# Side chains at the interface: a minibinder for a WYL domain protein

Our target was a WYL domain-containing protein from Brevibacillus.

Target sequence: MIQELRRYAARQQAVEIIYLKKDGEASRRTIRVVHIDGNKGSLKAYCYRRKAYRVFVLENILAIAPVSGYFAG

Starting binder sequence: NKFIFANKKSLSKKFRKLYRRYKKNIPKIYRKAKKKVKKLGKKAKIISIEAVKFYEKLKNDPNAEIEIALILIILVLIIKDDDHD

Here is the predicted structure of the unmutated complex.
């Protein structure tokens, strides 16, 4: 998983993730990965829904898939 | 296309509680999620399409309980997530 996230970050490719929140509920989020801290197990990304940068715990990412592209060029 | 699950032998207590809530209704949840993906057609997100396909592949595999649990969570989110797109 971490290698695929690094590849998506390098391509500036938007990613759908399934994220397990602190309250125990899951959410689906569209993000653009900025930075991955493998030592801390954290991921900084732009969250499109919130229009803000957020930090995600890698361990709580349950699934990922690329977003089919509407990014022109 | 890289649809990728977390591959964890031991799941967190929060995840197991979430899975236990939904597992008794898996056939109904699957049916609703599949119908929604079909209705969306080309507009359906990759994660949604792949989750439905993987459930169909794995539903009878006794060694895929963790994968089925992850897929079930995704299927629930497909059903609920109309308001967030």
């Amino acid at each position: 998983m971490i290698q695929e996230l690094r590849r998506y970050a390098a391509r500036q490719q938007a990613v759908e993730i399934i994220y397990l929140k602190k309250d125990g509920e899951a959410s689906r989020r569209t993000i653009r990965v900025v930075h991955i801290d493998g030592n801390k197990g954290s991921l900084k990304a732009y969250c499109y829904r919130r229009k803000a940068y957020r930090v995600f715990v890698l361990e709580n990412i349950l699934a990922i898939a690329p977003v089919s592209g509407y990014f022109a060029g | 296309n890289k649809f990728i699950f977390a591959n964890k032998k031991s799941l967190s207590k929060k995840f197991r509680k979430l899975y236990r809530r939904y597992k008794k209704n898996i056939p109904k949840i699957y049916r609703k999620a599949k119908k929604k993906v079909k209705k969306l057609g080309k507009k359906a997100k990759i994660i949604s399409i792949e989750a439905v396909k993987f459930y169909e592949k794995l539903k009878n595999d006794p060694n895929a309980e963790i994968e089925i649990a992850l897929i079930l969570i995704i299927l629930v989110l497909i059903i609920k997530d109309d308001d967030h797109d």

Every structure here, and every verdict on binding, was computed rather than measured.

## The N-terminal loop and the helix 4 region

Let's begin with K2->W, in the binder's N-terminal loop. The lysine lay against target E4, and its backbone hydrogen-bonded to target Y8. Compared with the running best, then the starting design, this edit was predicted to reduce affinity. The candidate could not be placed reliably on the target, so we had no contacts to explain why.

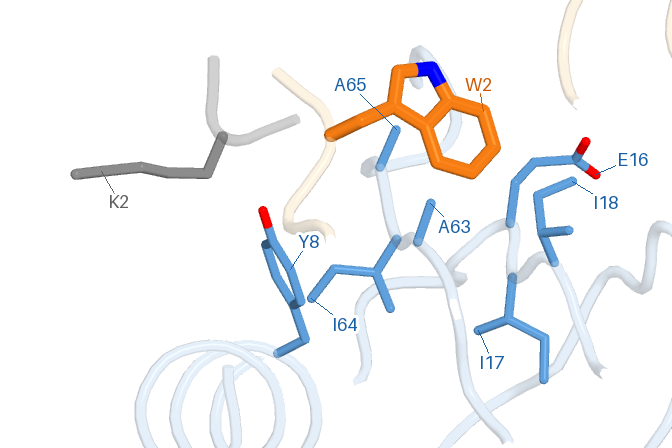
K2->W laid onto the earlier design's pose, with the old side chain gray, the new one orange and target residues, including Y8, I18 and I64, blue. These views use one predicted model apiece and draw its polar contacts as dashes; only those that persist from model to model count as bonds in the text.

The next candidate carried D81->E, in the loop after helix 4, where the aspartate formed a salt bridge with target R28. Against the running best, it tied on predicted affinity. Glutamate kept the bridge and also leaned on R28, while binder K14 picked up target L20. Apparently either acid could supply the charge, and D81 stayed.

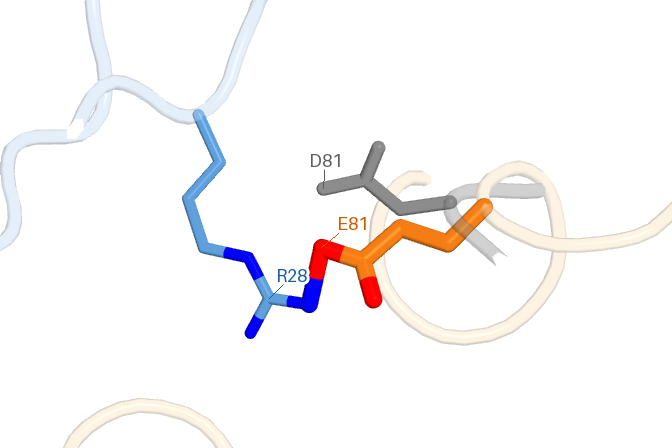
D81->E beside target R28.

Within helix 4, I74->M replaced an isoleucine that rested on I18, in a target strand. With this edit, the modelled binder held the target less firmly. No dependable pose emerged, so I could only suppose that a stiff, branched side chain suited that hydrophobic spot better than flexible methionine.

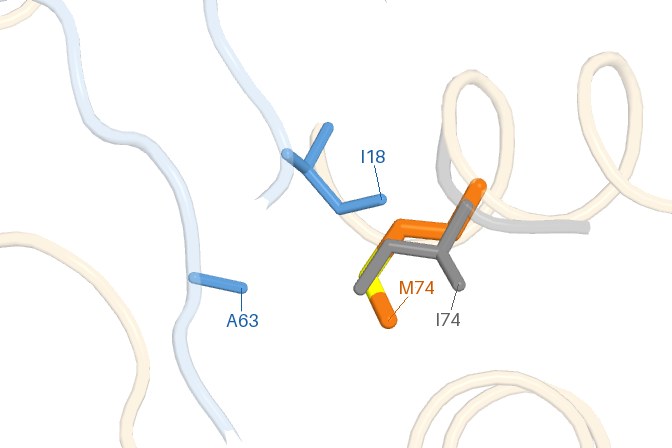
I74->M with target I18 and A63.

Back in the N-terminal loop came A6->R. The alanine touched target L62, and their backbones shared a hydrogen bond. The edit was predicted to preserve the affinity of the running best. Arginine kept those contacts, reached target M1 and E59, and hydrogen-bonded to the backbones of target L58, E59 and I61. But binder K8 lost its own bond to the E59 backbone, perhaps offsetting the gains. A6 stayed.

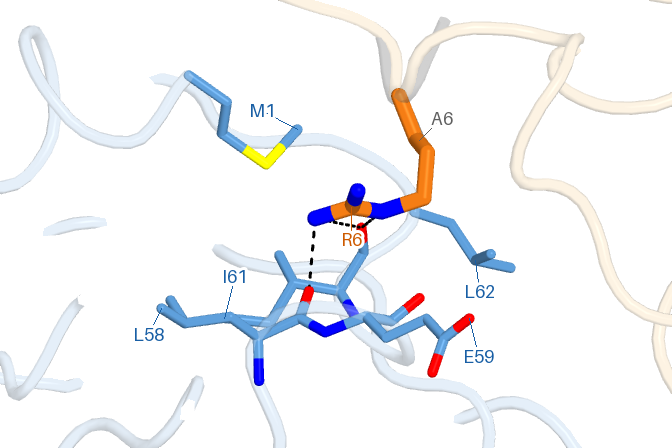
A6->R among target M1, L58, E59, I61 and L62.

What about the opposite charge? A6->E replaced that same alanine beside target L62. Against the running best, this candidate lost on computed affinity, and its placement was uncertain. Size alone seemed an unlikely cause, since arginine had been tolerated. More plausibly, an acid was unwelcome near target E59 and the surrounding backbone oxygens.

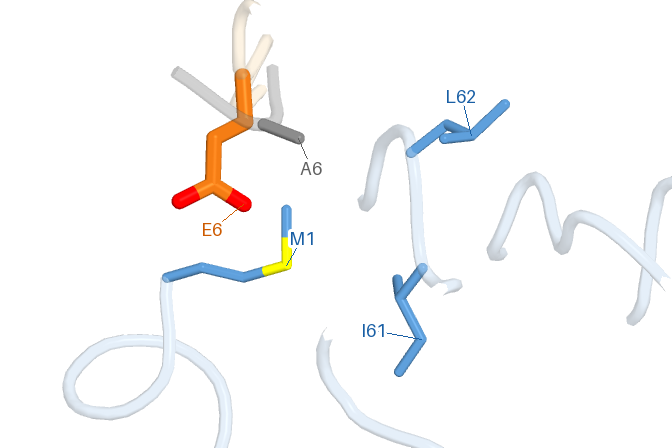
A6->E with target M1, I61 and L62.

In the binder's C-terminal tail, H84->D changed a histidine that had no lasting partner on the target. With this edit, the binder was expected to hold on just as firmly. The aspartate found no partner either, which probably explained the indifference. The starting design remained the running best.

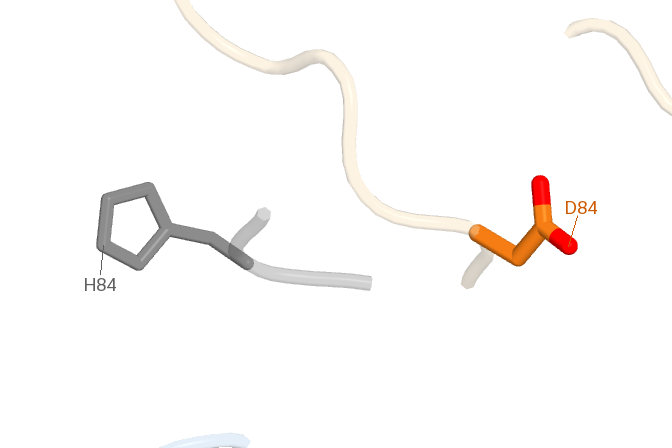
H84->D, with the old binder laid onto the new pose and no target residue near enough to draw.

## Along the target strand from L62 to A65

Now consider F5->L, in the N-terminal loop. The phenylalanine only grazed target M1, L62 and A63. Compared with the running best, the edit was predicted to enhance affinity greatly, and it was carried forward. Yet leucine merely brushed the same residues, and binder F3 eased away from target A63. The contacts did not explain the gain; perhaps leucine let the loop settle more comfortably.

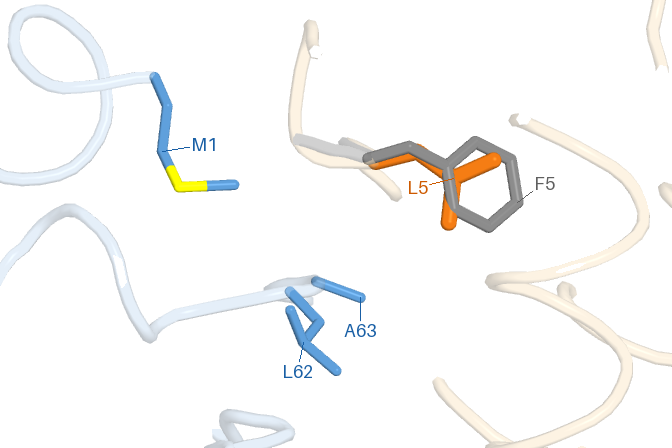
F5->L near target M1, L62 and A63.

Next door, I4->W altered a residue that sat against target M1, E4 and I64 and bonded backbone to backbone with I64. Against the running best, now carrying L5, this candidate lost on predicted affinity. Tryptophan kept the backbone bond, M1 and I64, but traded E4 for target I61 and A63. I suspected that the broad ring fitted this site less well than an aliphatic chain.

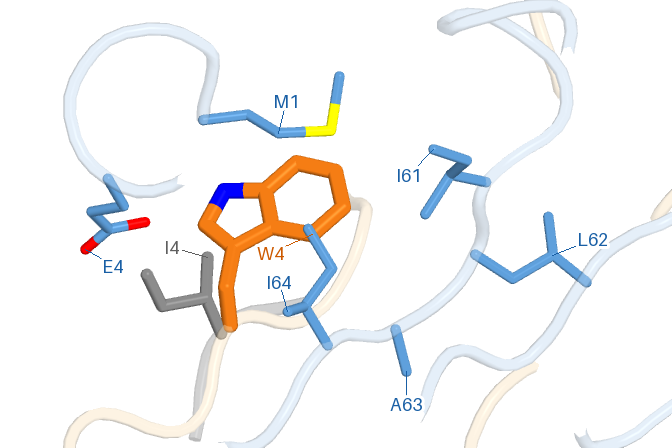
I4->W among target M1, E4, I61, A63 and I64.

F3->R put a charge where phenylalanine had lightly skimmed target A63, I64 and A65. With this edit, the modelled binder held the target far less firmly. There was no trustworthy pose to inspect, but a charged group could be costly beside such a nonpolar stretch.

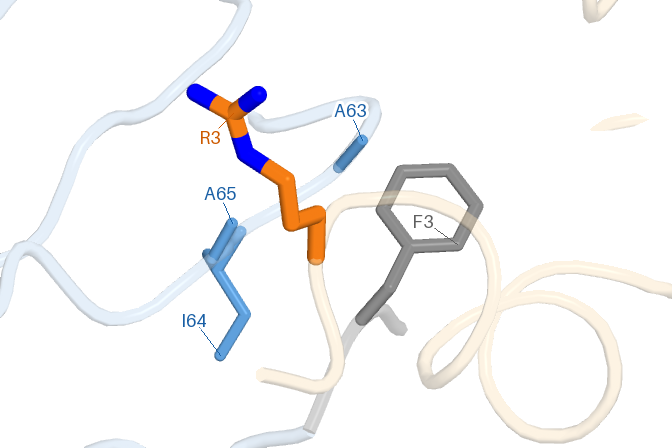
F3->R alongside target A63, I64 and A65.

Then came K2->N. In the running best, the lysine's contact was a hydrogen bond from its backbone to target Y8. The edit was predicted to leave affinity about where it was. Asparagine made the same bond, which presumably needed no lysine side chain, although tryptophan had shown that not every replacement would do. K2 stayed.

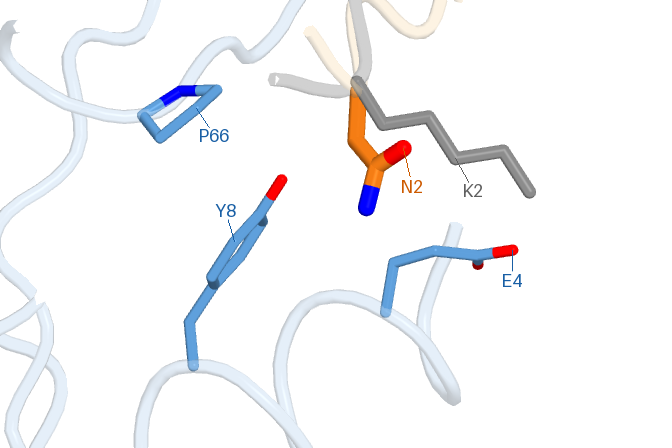
K2->N with target E4, Y8 and P66.

L5->M revisited the leucine at the fringe of target M1, L62 and A63. Against the running best, this candidate lost on computed affinity. Methionine touched those residues just as faintly, and binder F3 settled back onto target A63. That F3 contact accompanied both poorer residues at position 5, but I could not call it the cause. Leucine's compact, branched shape may simply have suited the loop, and it was retained.

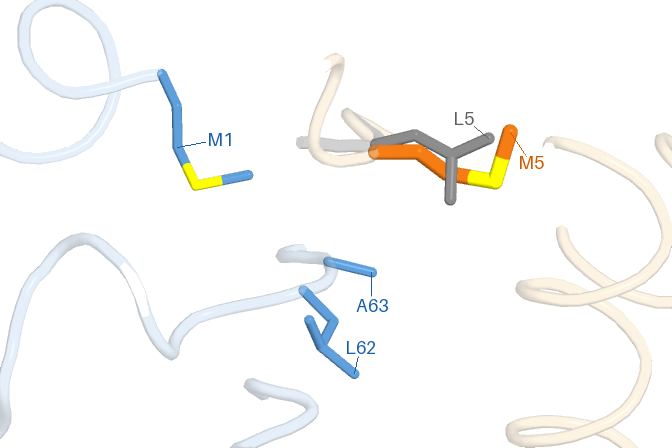
L5->M near target M1, L62 and A63.

## The faces of helices 4 and 1

On helix 4, L77->V shortened a side chain that met target I18, A26 and S27. With this edit, the modelled binder held the target far more firmly, and the candidate became the running best. Valine kept those partners and added target R28.

Notice how widely the interface shifted. Binder K2 gained target P66, binder F3 regained target A63, and binder K14 bonded to the backbone of target K21. Meanwhile, binder K45 lost its salt bridge to target E16, binder S48 its hydrogen bond to target R28, and binder L70 its contact with target L62. My reading was that the smaller side chain let the whole binder reseat.

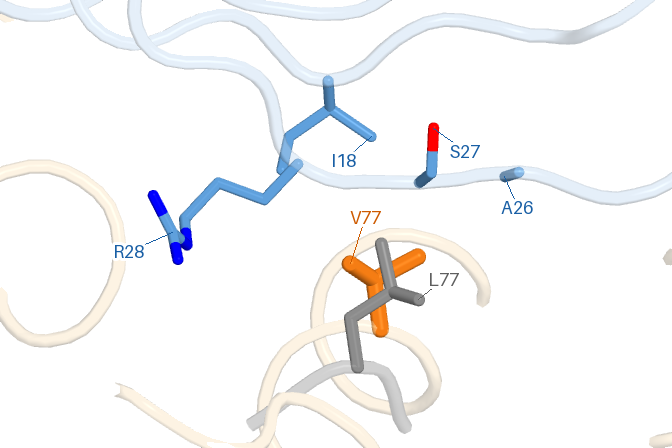
L77->V facing target I18, A26, S27 and R28.

Over on helix 1, F15->L replaced a ring nestled against target L20 and L62. Compared with the running best, the edit was predicted to enhance affinity, and it joined L5 and V77. Leucine kept both partners. Binder K14 moved its hydrogen bond from the backbone of target K21 to that of K22, binder D85 bonded to target T30, and binder I74 lost a contact with target A63. A smaller hydrophobic residue may again have allowed a better fit.

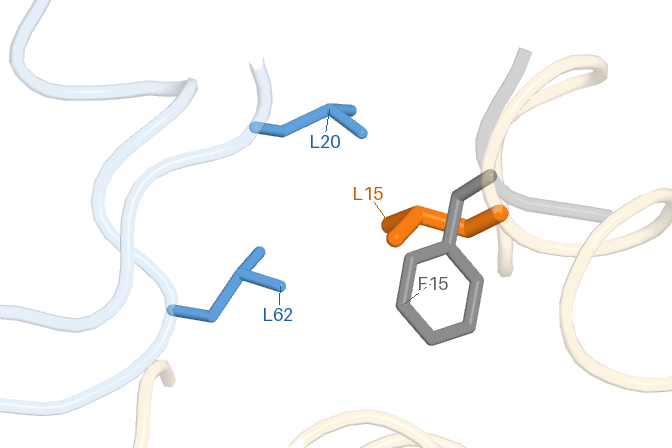
F15->L against target L20 and L62.

## The terminal loops and the patch around target R28

I4->M returned us to the isoleucine that touched target M1, E4 and I64 and paired with the I64 backbone. Against the running best, this candidate tied on predicted affinity. Methionine reproduced all those contacts, including the one with E4 that tryptophan had lost, suggesting that a medium-sized nonpolar chain sufficed. I4 stayed.

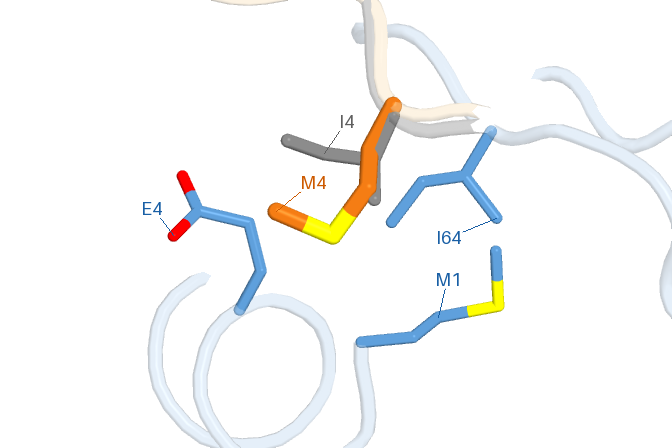
I4->M with target M1, E4 and I64.

In the tail, D82->H replaced an aspartate that formed a salt bridge with target R49. With this edit, the binder was expected to hold the target just as firmly. Histidine made no persistent contact, and binder D85 lost its bond to target T30 but also escaped the like charge of target E16. Those changes may have cancelled, or loop contacts like these were worth little. D82 stayed.

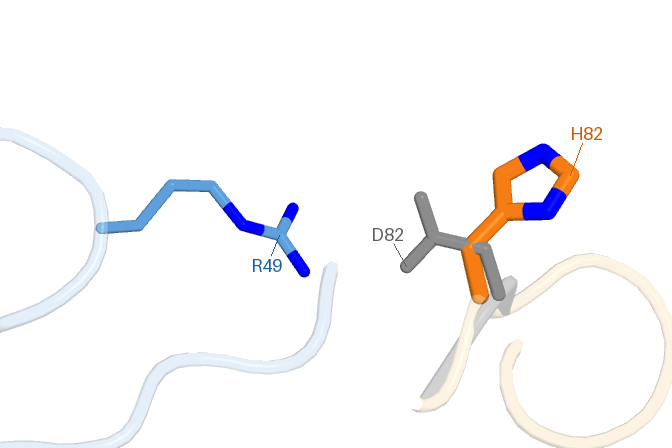
D82->H with target R49.

V77->I added a carbon to the helix 4 valine that rested on target I18, A26, S27 and R28. Compared with the running best, the edit was predicted to reduce affinity. Isoleucine kept the others but lost I18. Leucine had reached I18 and still trailed valine, so size seemed a better explanation than that contact alone.

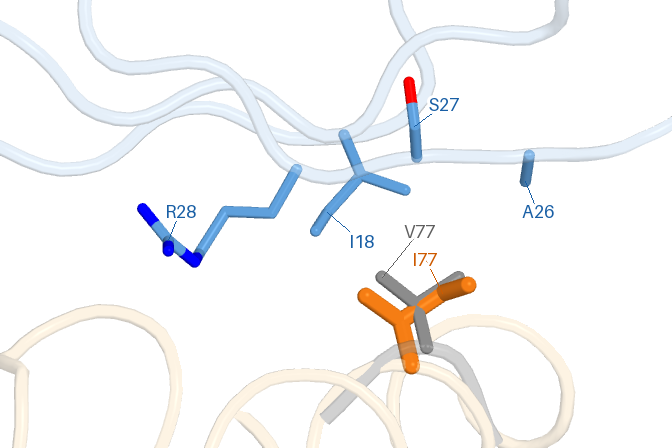
V77->I facing target I18, A26, S27 and R28.

## The whole interface

The best design overall carried F5->L, F15->L and L77->V, and was predicted to bind far better than the start.

Its sequence: NKFILANKKSLSKKLRKLYRRYKKNIPKIYRKAKKKVKKLGKKAKIISIEAVKFYEKLKNDPNAEIEIALILIILVVIIKDDDHD

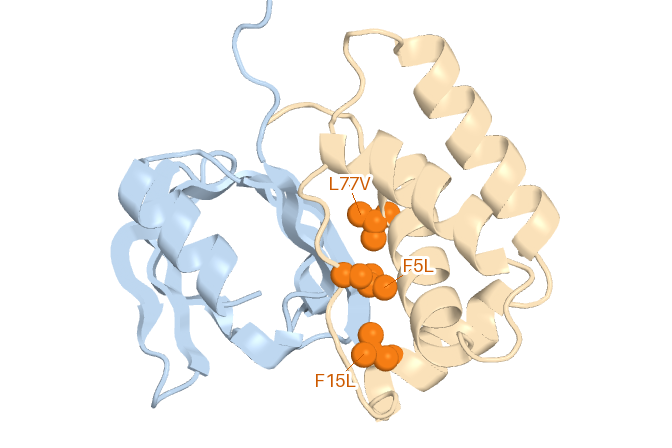
The whole final complex, with the target pale blue, the binder pale orange and the side chains that differ from the start as orange spheres.

So what did this target want? The predictions favored hydrophobic cover for its strands, with binder I4 and A6 bonded to the backbones of target I64 and L62. Binder L15 covered target L20 and L62, and binder I74 and V77 met target I18. Binder I46 and I47 added contact around target A65, though neither was edited.

On the binder, the predictions favored modest nonpolar side chains: leucine at 5 and 15, valine at 77, isoleucine over methionine at 74, and either of those at 4. They also favored keeping phenylalanine over arginine at 3. Either acid served at 81, opposite target R28, while the edits at 82 and 84 made little difference.

The choices they argued against were tryptophan at binder positions 2 and 4, arginine at 3, phenylalanine or methionine at 5, glutamate at 6, phenylalanine at 15, and the larger leucine or isoleucine at 77.